A tyrosine on a beta strand, with valines and a leucine for neighbours, is the landmark of this site on a toluene tolerance protein from Campylobacterota. Facing it is a helical minibinder of 68 residues. All structures and binding outcomes here are computed predictions, not measurements.

Target: MIKKLLTLLLLSGIFAHAIEEQNIKTVMDTRVSKILSILKNSSLSQTQKEQQSIVLIDDVFDYNTMSQISLGRQWTTLSAGEKAQFIKAFERKIKYSYLDKLRLYNNQKVILGNSKKIKPNRIVFDAQVIGTDDTYKVEYLFYKNTTNNQWYIYDVVLVGVSIIQTYRNQFAEFLKTKSITELTKSL

Starting binder: LTDILKALKKAQKKIKKKYGKAYDKVYNFIDFGNDDDDDYIDNNKDYSKVFKAVLKAAKKVDKKFFGH

Computed backbone of the complex, before any changes:
């Protein structure tokens, strides 16, 4: 029994962390389908929907890389402690912003597209949210993490608007007159 | 959800119409983790204007999500 449980945990961990280039579509199809199923489940409270949905995104988002990109050059000026505090605050900001938007979900149809390699270490995976009169493109930008050679989401582009670039511009302006500690506290 | 996306689409169309190819290049040229791309973005006045316009439009749509 213990050997079987350890074997299942090892297999689960290997597959959960192995996002190879060829697997991006399958991972996205599975994760989005599971999230939509959770959101449509009338037996779940809103809190339960949020908790279950966040688990499905935690291992595909690279919050460390997203944090680095959002600060640009300023990242290299931070101490290890300042980096750790900023990553924690930024991850929370992104997660709560995502959860806040889940409350607006109302059975909209989502059509998943395909991945396209735009650089050796960059892949774009597109999707569409179907509205009443129009469709809205959502793009998930993947980066190959050099530490483990796996692919992670580092940005989401909503109808041509990059979330991480939007934060990068705001943070660069903020840091002209204020400290990284003040920025981290403001998140 | 679709109300936010509709508003973003309208704003993005205005930004693309105003800035044209500069908007497309900003979107397509960023190679994250490359210091040369970071310098190019930070120092190019046309790209800075595009990013500021995008930020202003995004904040009008959802200040909580896009603002700090």
């Amino acid at each position: 029994m213990i050997k079987k449980l350890l074997t299942l945990l090892l297999l689960s961990g290997i597959f959960a962390h192995a996002i190879e280039e060829q697997n991006i579509k399958t991972v996205m199809d599975t994760r989005v389908s599971k999230i939509l199923s959770i959101l449509k489940n009338s037996s779940l409270s809103q809190t339960q929907k949020e908790q279950q949905s966040i688990v499905l995104i935690d291992d595909v988002f690279d919050y460390n890389t997203m944090s680095q990109i959002s600060l640009g050059r300023q990242w290299t000026t931070l101490s290890a402690g300042e980096k750790a505090q900023f990553i924690k605050a930024f991850e929370r900001k992104i997660k709560y912003s995502y959860l806040d938007k889940l409350r607006l979900y109302n059975n909209q149809k989502v059509i998943l597209g395909n991945s396209k390699k735009i650089k050796p270490n960059r892949i774009v995976f597109d999707a569409q949210v179907i509205g009443t009169d129009d469709t809205y493109k959502v793009e998930y930008l993947f980066y190959k993490n050099t530490t483990n050679n796996q692919w992670y989401i580092y940005d989401v582009v909503l109808v041509g608007v990059s979330i991480i670039q939007t934060y990068r511009n705001q943070f660069a302006e903020f840091l002209k007159t204020k400290s990284i500690t003040e920025l981290t506290k403001s998140l | 959800l679709t109300d936010i996306l509709k508003a973003l689409k309208k704003a993005q169309k205005k930004i693309k119409k105003k800035y044209g190819k500069a908007y497309d290049k900003v979107y397509n040229f960023i190679d994250f983790g490359n210091d040369d791309d970071d310098d190019y973005i930070d120092n190019n006045k046309d790209y800075s204007k595009v990013f500021k316009a995008v930020l202003k439009a995004a904040k009008k749509v959802d200040k909580k999500f896009f603002g700090h």

That tyrosine is the target's Tyr136, and the binder's first helix lies against it. Helix 2 crosses the target's strands near Glu139, helix 3 faces its Arg73 and Arg168, and helix 4 follows its stretch from Val161 to Gln170. Each variant is built on the baseline, the best design so far, and its changes carry forward only if it becomes the new baseline.

Q: If you try D31V in the binder, what do you anticipate for binding?

A: A large predicted improvement, and a new baseline. The binder's Asp31, in helix 2, forms salt bridges with target Lys119 and Arg122. Valine gives these up and settles against target Val124, Glu139 and Val157. That partly greasy, partly acidic patch probably suits a small hydrophobic group better than a carboxylate.

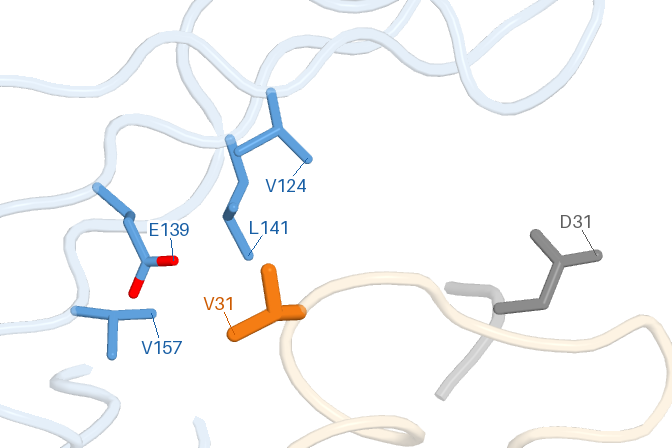
D31V, with the old side chain in gray, the new one in orange, and target Val124, Glu139, Leu141 and Val157 in blue. These views use one predicted model apiece and draw its polar contacts as dashes; the text counts only contacts that most of the models share.

Q: Does F65Y make this a better or a worse binder?

A: A worse one, by prediction. In helix 4, binder Phe65 rests against target Ser97, Lys101, Leu158 and Ile163. Tyrosine finds no stable contact, and the binder shifts. The added hydroxyl may be hard to accommodate there.

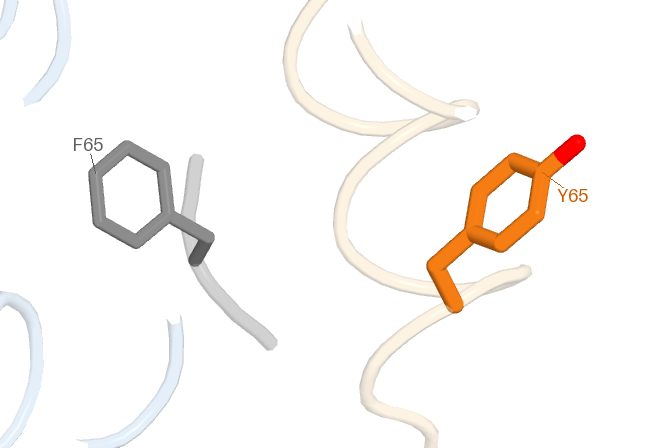
F65Y, with no target residue near enough to be drawn.

Q: True or false: G33Q/I41E/F65V binds less tightly than the baseline.

A: True, it is predicted to bind less tightly. The binder's new loop residue Gln33 reaches target Tyr154 and hydrogen bonds to Gln165. However, binder Glu41 loses the isoleucine's contact with target Arg168, and binder Val65 only grazes target Leu104. The whole binder moves, and no single change can take the blame.

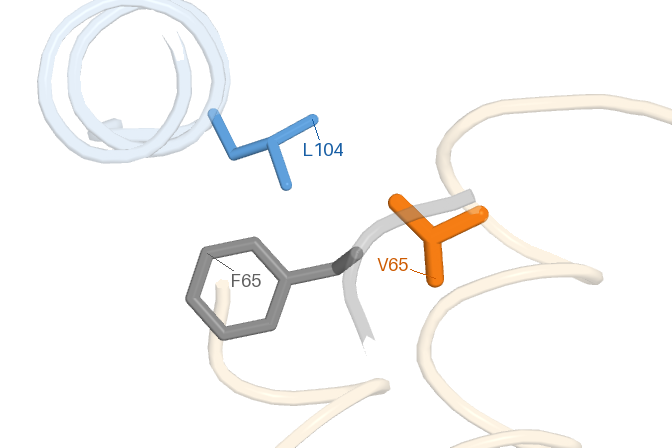
F65V beside target Leu104.

Q: Does binding get worse or better with Y27R/F51T/K64Y?

A: Much worse, the prediction says. Binder Arg27 makes a salt bridge with target Glu139 but sits near the like charge of Lys137. In helix 4, Thr51 trades aromatic packing for a hydrogen bond to target Asn169, while Tyr64 leans on target Lys101 and forfeits the salt bridge to Asp100. Any of these could contribute.

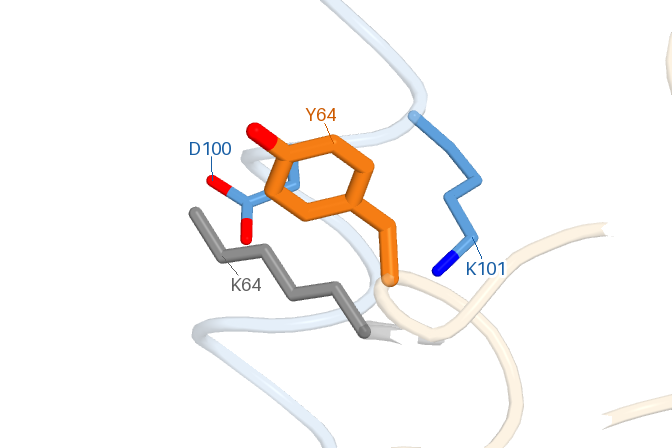
K64Y with target Asp100 and Lys101.

Q: What would you expect from L5F/I41D/D62N?

A: A steep predicted decline. Binder Phe5 keeps the leucine's partners, target Val129, Tyr136 and Val159, and adds Leu158. Meanwhile, binder Asp41 loses touch with target Arg168, and neutral Asn62 cannot keep the salt bridge to target Lys101. Those losses may matter, or the larger ring may fit poorly.

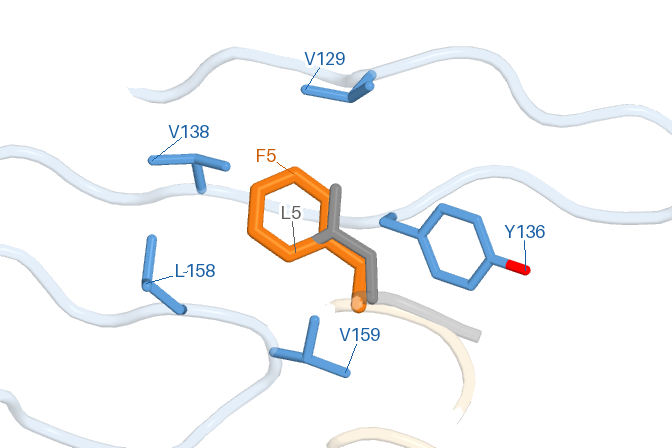
L5F among target Val129, Tyr136, Val138, Leu158 and Val159.

Q: Is the binder better or worse with L5K?

A: Far worse, as modelled. Binder Leu5 normally nestles among target Val129, Tyr136 and Val159, and with lysine the binder cannot be placed reliably at all. The likely reason is the cost of burying a charge in a hydrophobic patch.

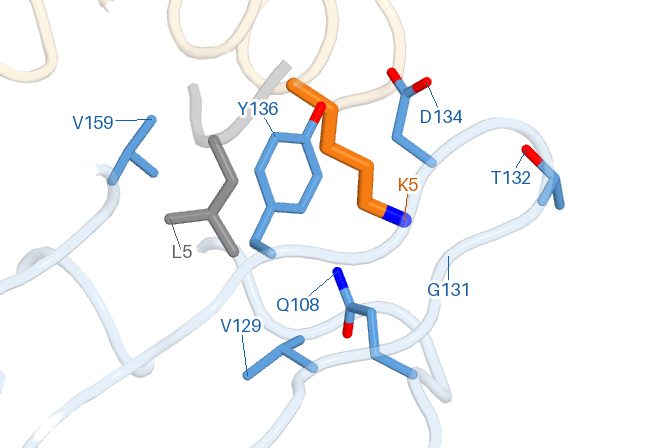
L5K with target residues including Val129, Asp134, Tyr136 and Val159.

Q: True or false: L5F/V54R weakens binding relative to the baseline.

A: True, and the predicted loss is large. Binder Phe5 again sits in the patch around target Tyr136. In helix 4, Arg54 replaces the valine's hydrophobic contact with target Val161 by a hydrogen bond to the backbone of Gly160. Both variants containing L5F fare badly, but neither tests it alone.

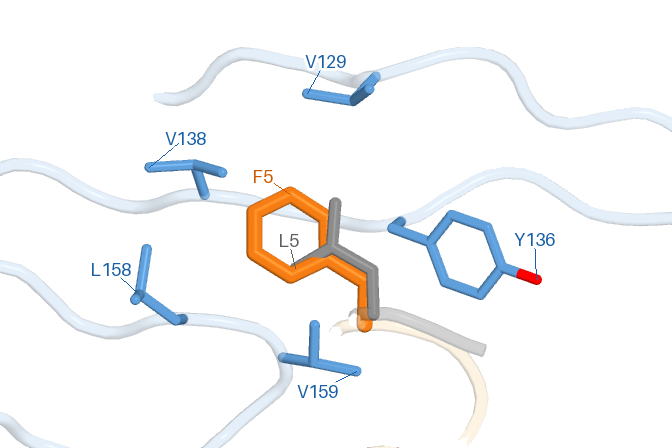
L5F surrounded by target Val129, Tyr136, Val138, Leu158 and Val159.

Q: Which way does binding go with F32D?

A: Toward a predicted gain, making this the baseline. Binder Phe32, at the end of helix 2, lies against target Ile118, whereas aspartate only brushes Ile118 and Lys119. The contacts do not readily explain the gain, though an acid may suit the positive charge nearby.

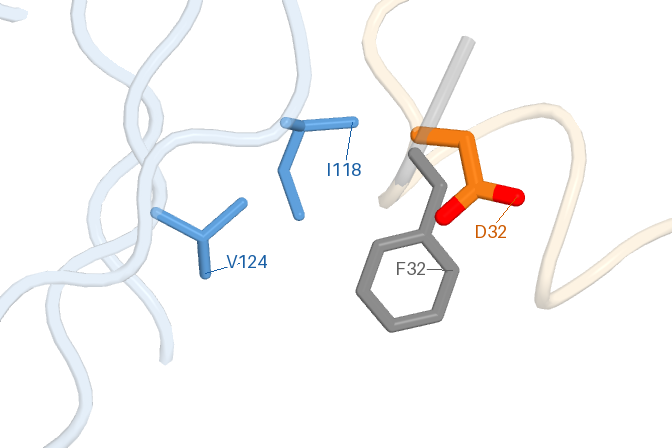
F32D with target Ile118 and Val124.

Q: If you try K6E, what outcome do you anticipate?

A: Essentially no change in predicted binding, so the baseline keeps Lys6. Either side chain lies against target Tyr136 from helix 1. That suggests the contact depends on the carbon stem they share more than on the charge at the tip.

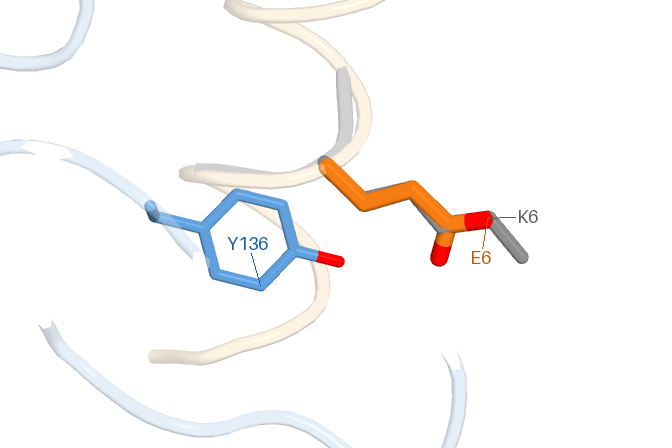
K6E beside target Tyr136.

Q: Does I4Y/A58L give a better or a worse binder?

A: A better one, by prediction, and it becomes the baseline. Binder Tyr4 keeps the contact with target Lys101 and extends to Leu104. Where binder Ala58 hardly reaches target Val161, leucine meets Thr166. Both larger side chains plausibly fill spare room, although their contributions cannot be separated.

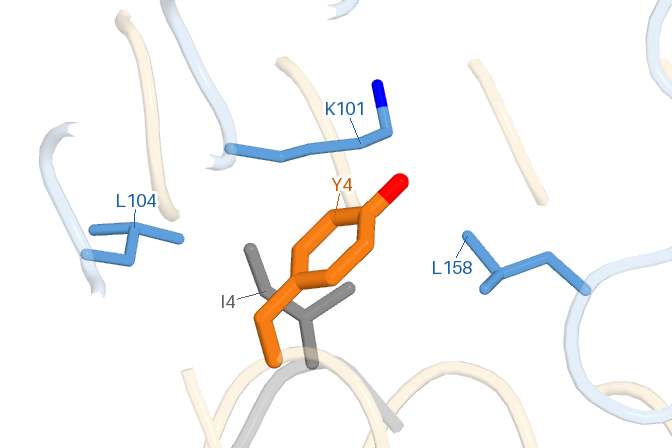
I4Y with target Lys101, Leu104 and Leu158.

Q: True or false: V31S binds less tightly than the baseline.

A: True, predicted binding is weaker. In this baseline, binder Val31 only skims target Ile118, Val124, Glu139 and Val157. Serine loses the touch on Val157, and binder Tyr27 stops packing against target Glu139. Even light hydrophobic cover seems useful here, in keeping with D31V.

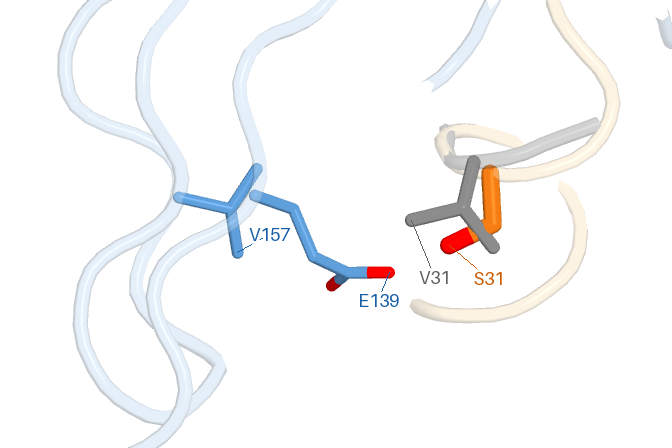
V31S with target Glu139 and Val157.

Q: Does Y27F make binding worse or better?

A: Much worse, as computed. Binder Tyr27 hydrogen bonds to target Glu139. Phenylalanine still rests on target Gly160 but lacks the hydroxyl for that bond, which is probably the main cost. The hydrogen bond from binder Tyr23 to the target's Gly160 backbone also disappears.

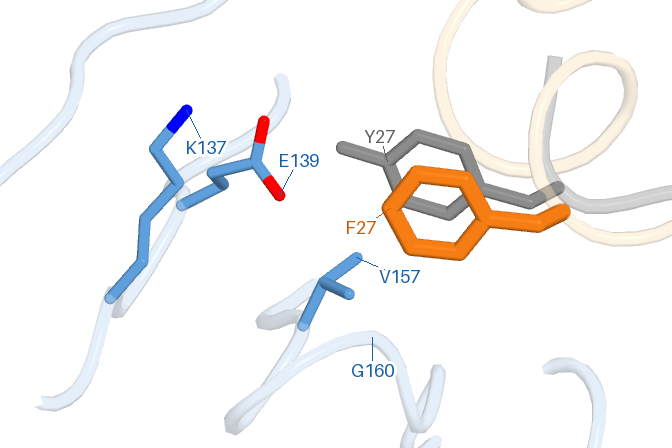
Y27F with target Lys137, Glu139, Val157 and Gly160.

Q: What do you expect G33E to do?

A: It brings a predicted decline. Both residues keep the binder loop's backbone hydrogen bond to target Lys119, but neighbouring binder Asn34 loses its own bond to that lysine. Glycine may allow a loop shape that larger residues disfavor, which would also fit the variant containing G33Q.

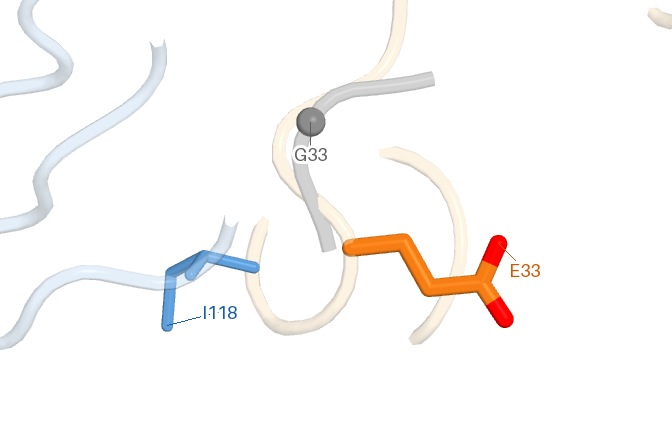
G33E beside target Ile118.

Q: Does I30H turn this into a better or a worse binder?

A: A worse one, as modelled. Binder Ile30 sits against target Ser162 and Gln165. Histidine keeps both, reaches target Leu141, and hydrogen bonds to Asp155 and Ser162. These local gains do not explain the result, but binder Leu8 and Gln12 both lose target Val161, so the cost may lie elsewhere.

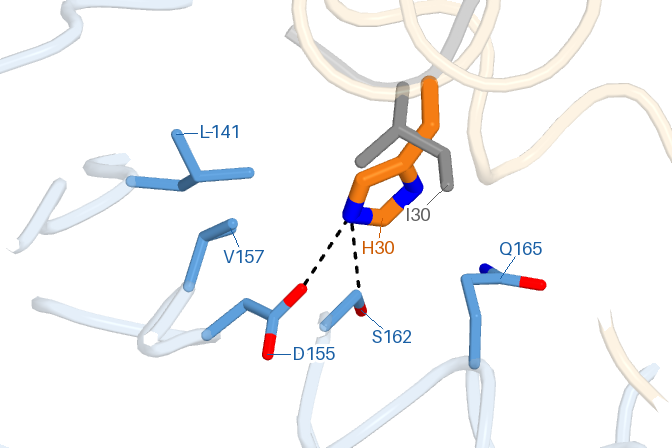
I30H among target Leu141, Asp155, Val157, Ser162 and Gln165.

Q: True or false: D35Q/F51M/L55S binds less tightly than the baseline.

A: False; it is predicted to bind more tightly and becomes the baseline. Binder Asp35 has a salt bridge with target Arg122 but lies close to the negative Asp155. Glutamine gives up the bridge and hydrogen bonds to target Asp155 and Gln165. In helix 4, Met51 retains only target Gln165 from the phenylalanine's partners, while Ser55 hydrogen bonds to target Gln170. Relief of charge repulsion is a plausible reason, though the changes are only tested together.

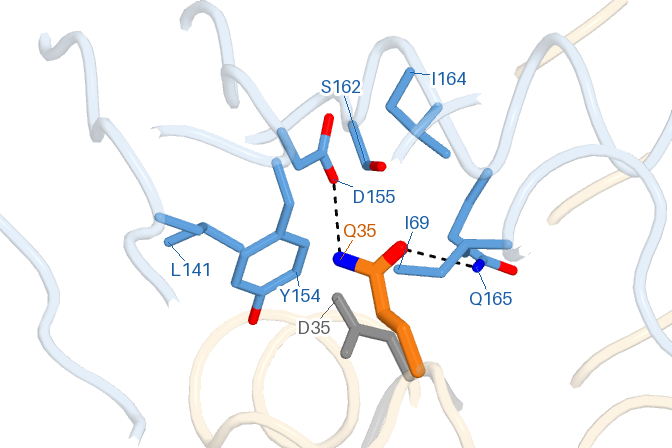
D35Q with target residues including Ile69, Tyr154, Asp155 and Gln165.

Q: Does binding get worse or better with D32E/Q35H/F66H?

A: Worse, according to the prediction. Binder Glu32 gains packing against target Ile118. Binder His35 hydrogen bonds to target Arg122 instead of Asp155 and Gln165. In helix 4, Phe66 covers target Asp100 and Leu104, whereas histidine scarcely reaches Asp100. The lost bonds, the lost packing or both could be responsible.

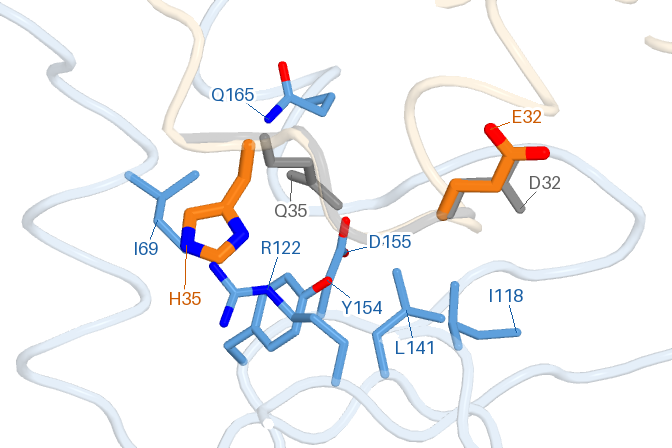
Q35H and D32E with target residues including Ile118, Arg122, Tyr154, Asp155 and Gln165.

The best design overall carries I4Y/D31V/F32D/D35Q/F51M/L55S/A58L. It is predicted to bind far better than the starting binder, with a confidently modelled interface.

Final binder: LTDYLKALKKAQKKIKKKYGKAYDKVYNFIVDGNQDDDDYIDNNKDYSKVMKAVSKALKKVDKKFFGH

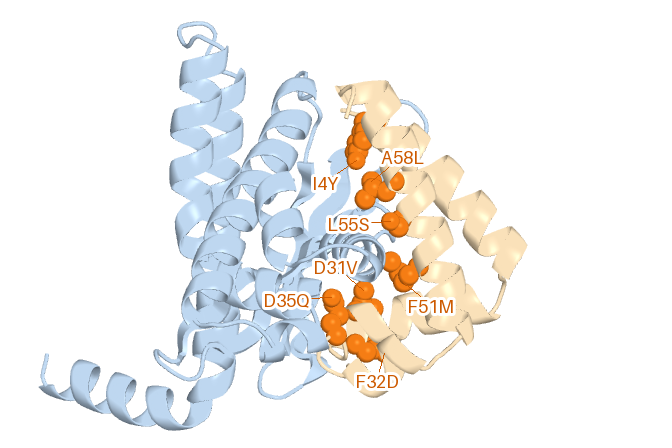
The final complex, with the target in pale blue, the binder in pale orange, and side chains that differ from the start as orange spheres.

So what does this target want? The predictions most clearly favor two binder anchors: Leu5 in the hydrophobic patch around target Tyr136, and Tyr27 with its hydroxyl bonded to target Glu139. Further along the binder, they prefer isoleucine at 30, a small hydrophobic residue at 31, aspartate over phenylalanine at 32, and glycine at 33. Position 6 accepts either charge. Phenylalanine beats tyrosine at 65, although it has no steady contact in the final complex.

Evidence from combined changes is softer. It favors larger side chains at binder positions 4 and 58, and a neutral hydrogen bonding residue at 35 alongside Met51 and Ser55. It also supports keeping the binder's Ile41, Val54 and Phe66. The things to avoid are a charge at position 5, the loss of the hydroxyl at 27, and probably like charges next to target Lys137 or Asp155.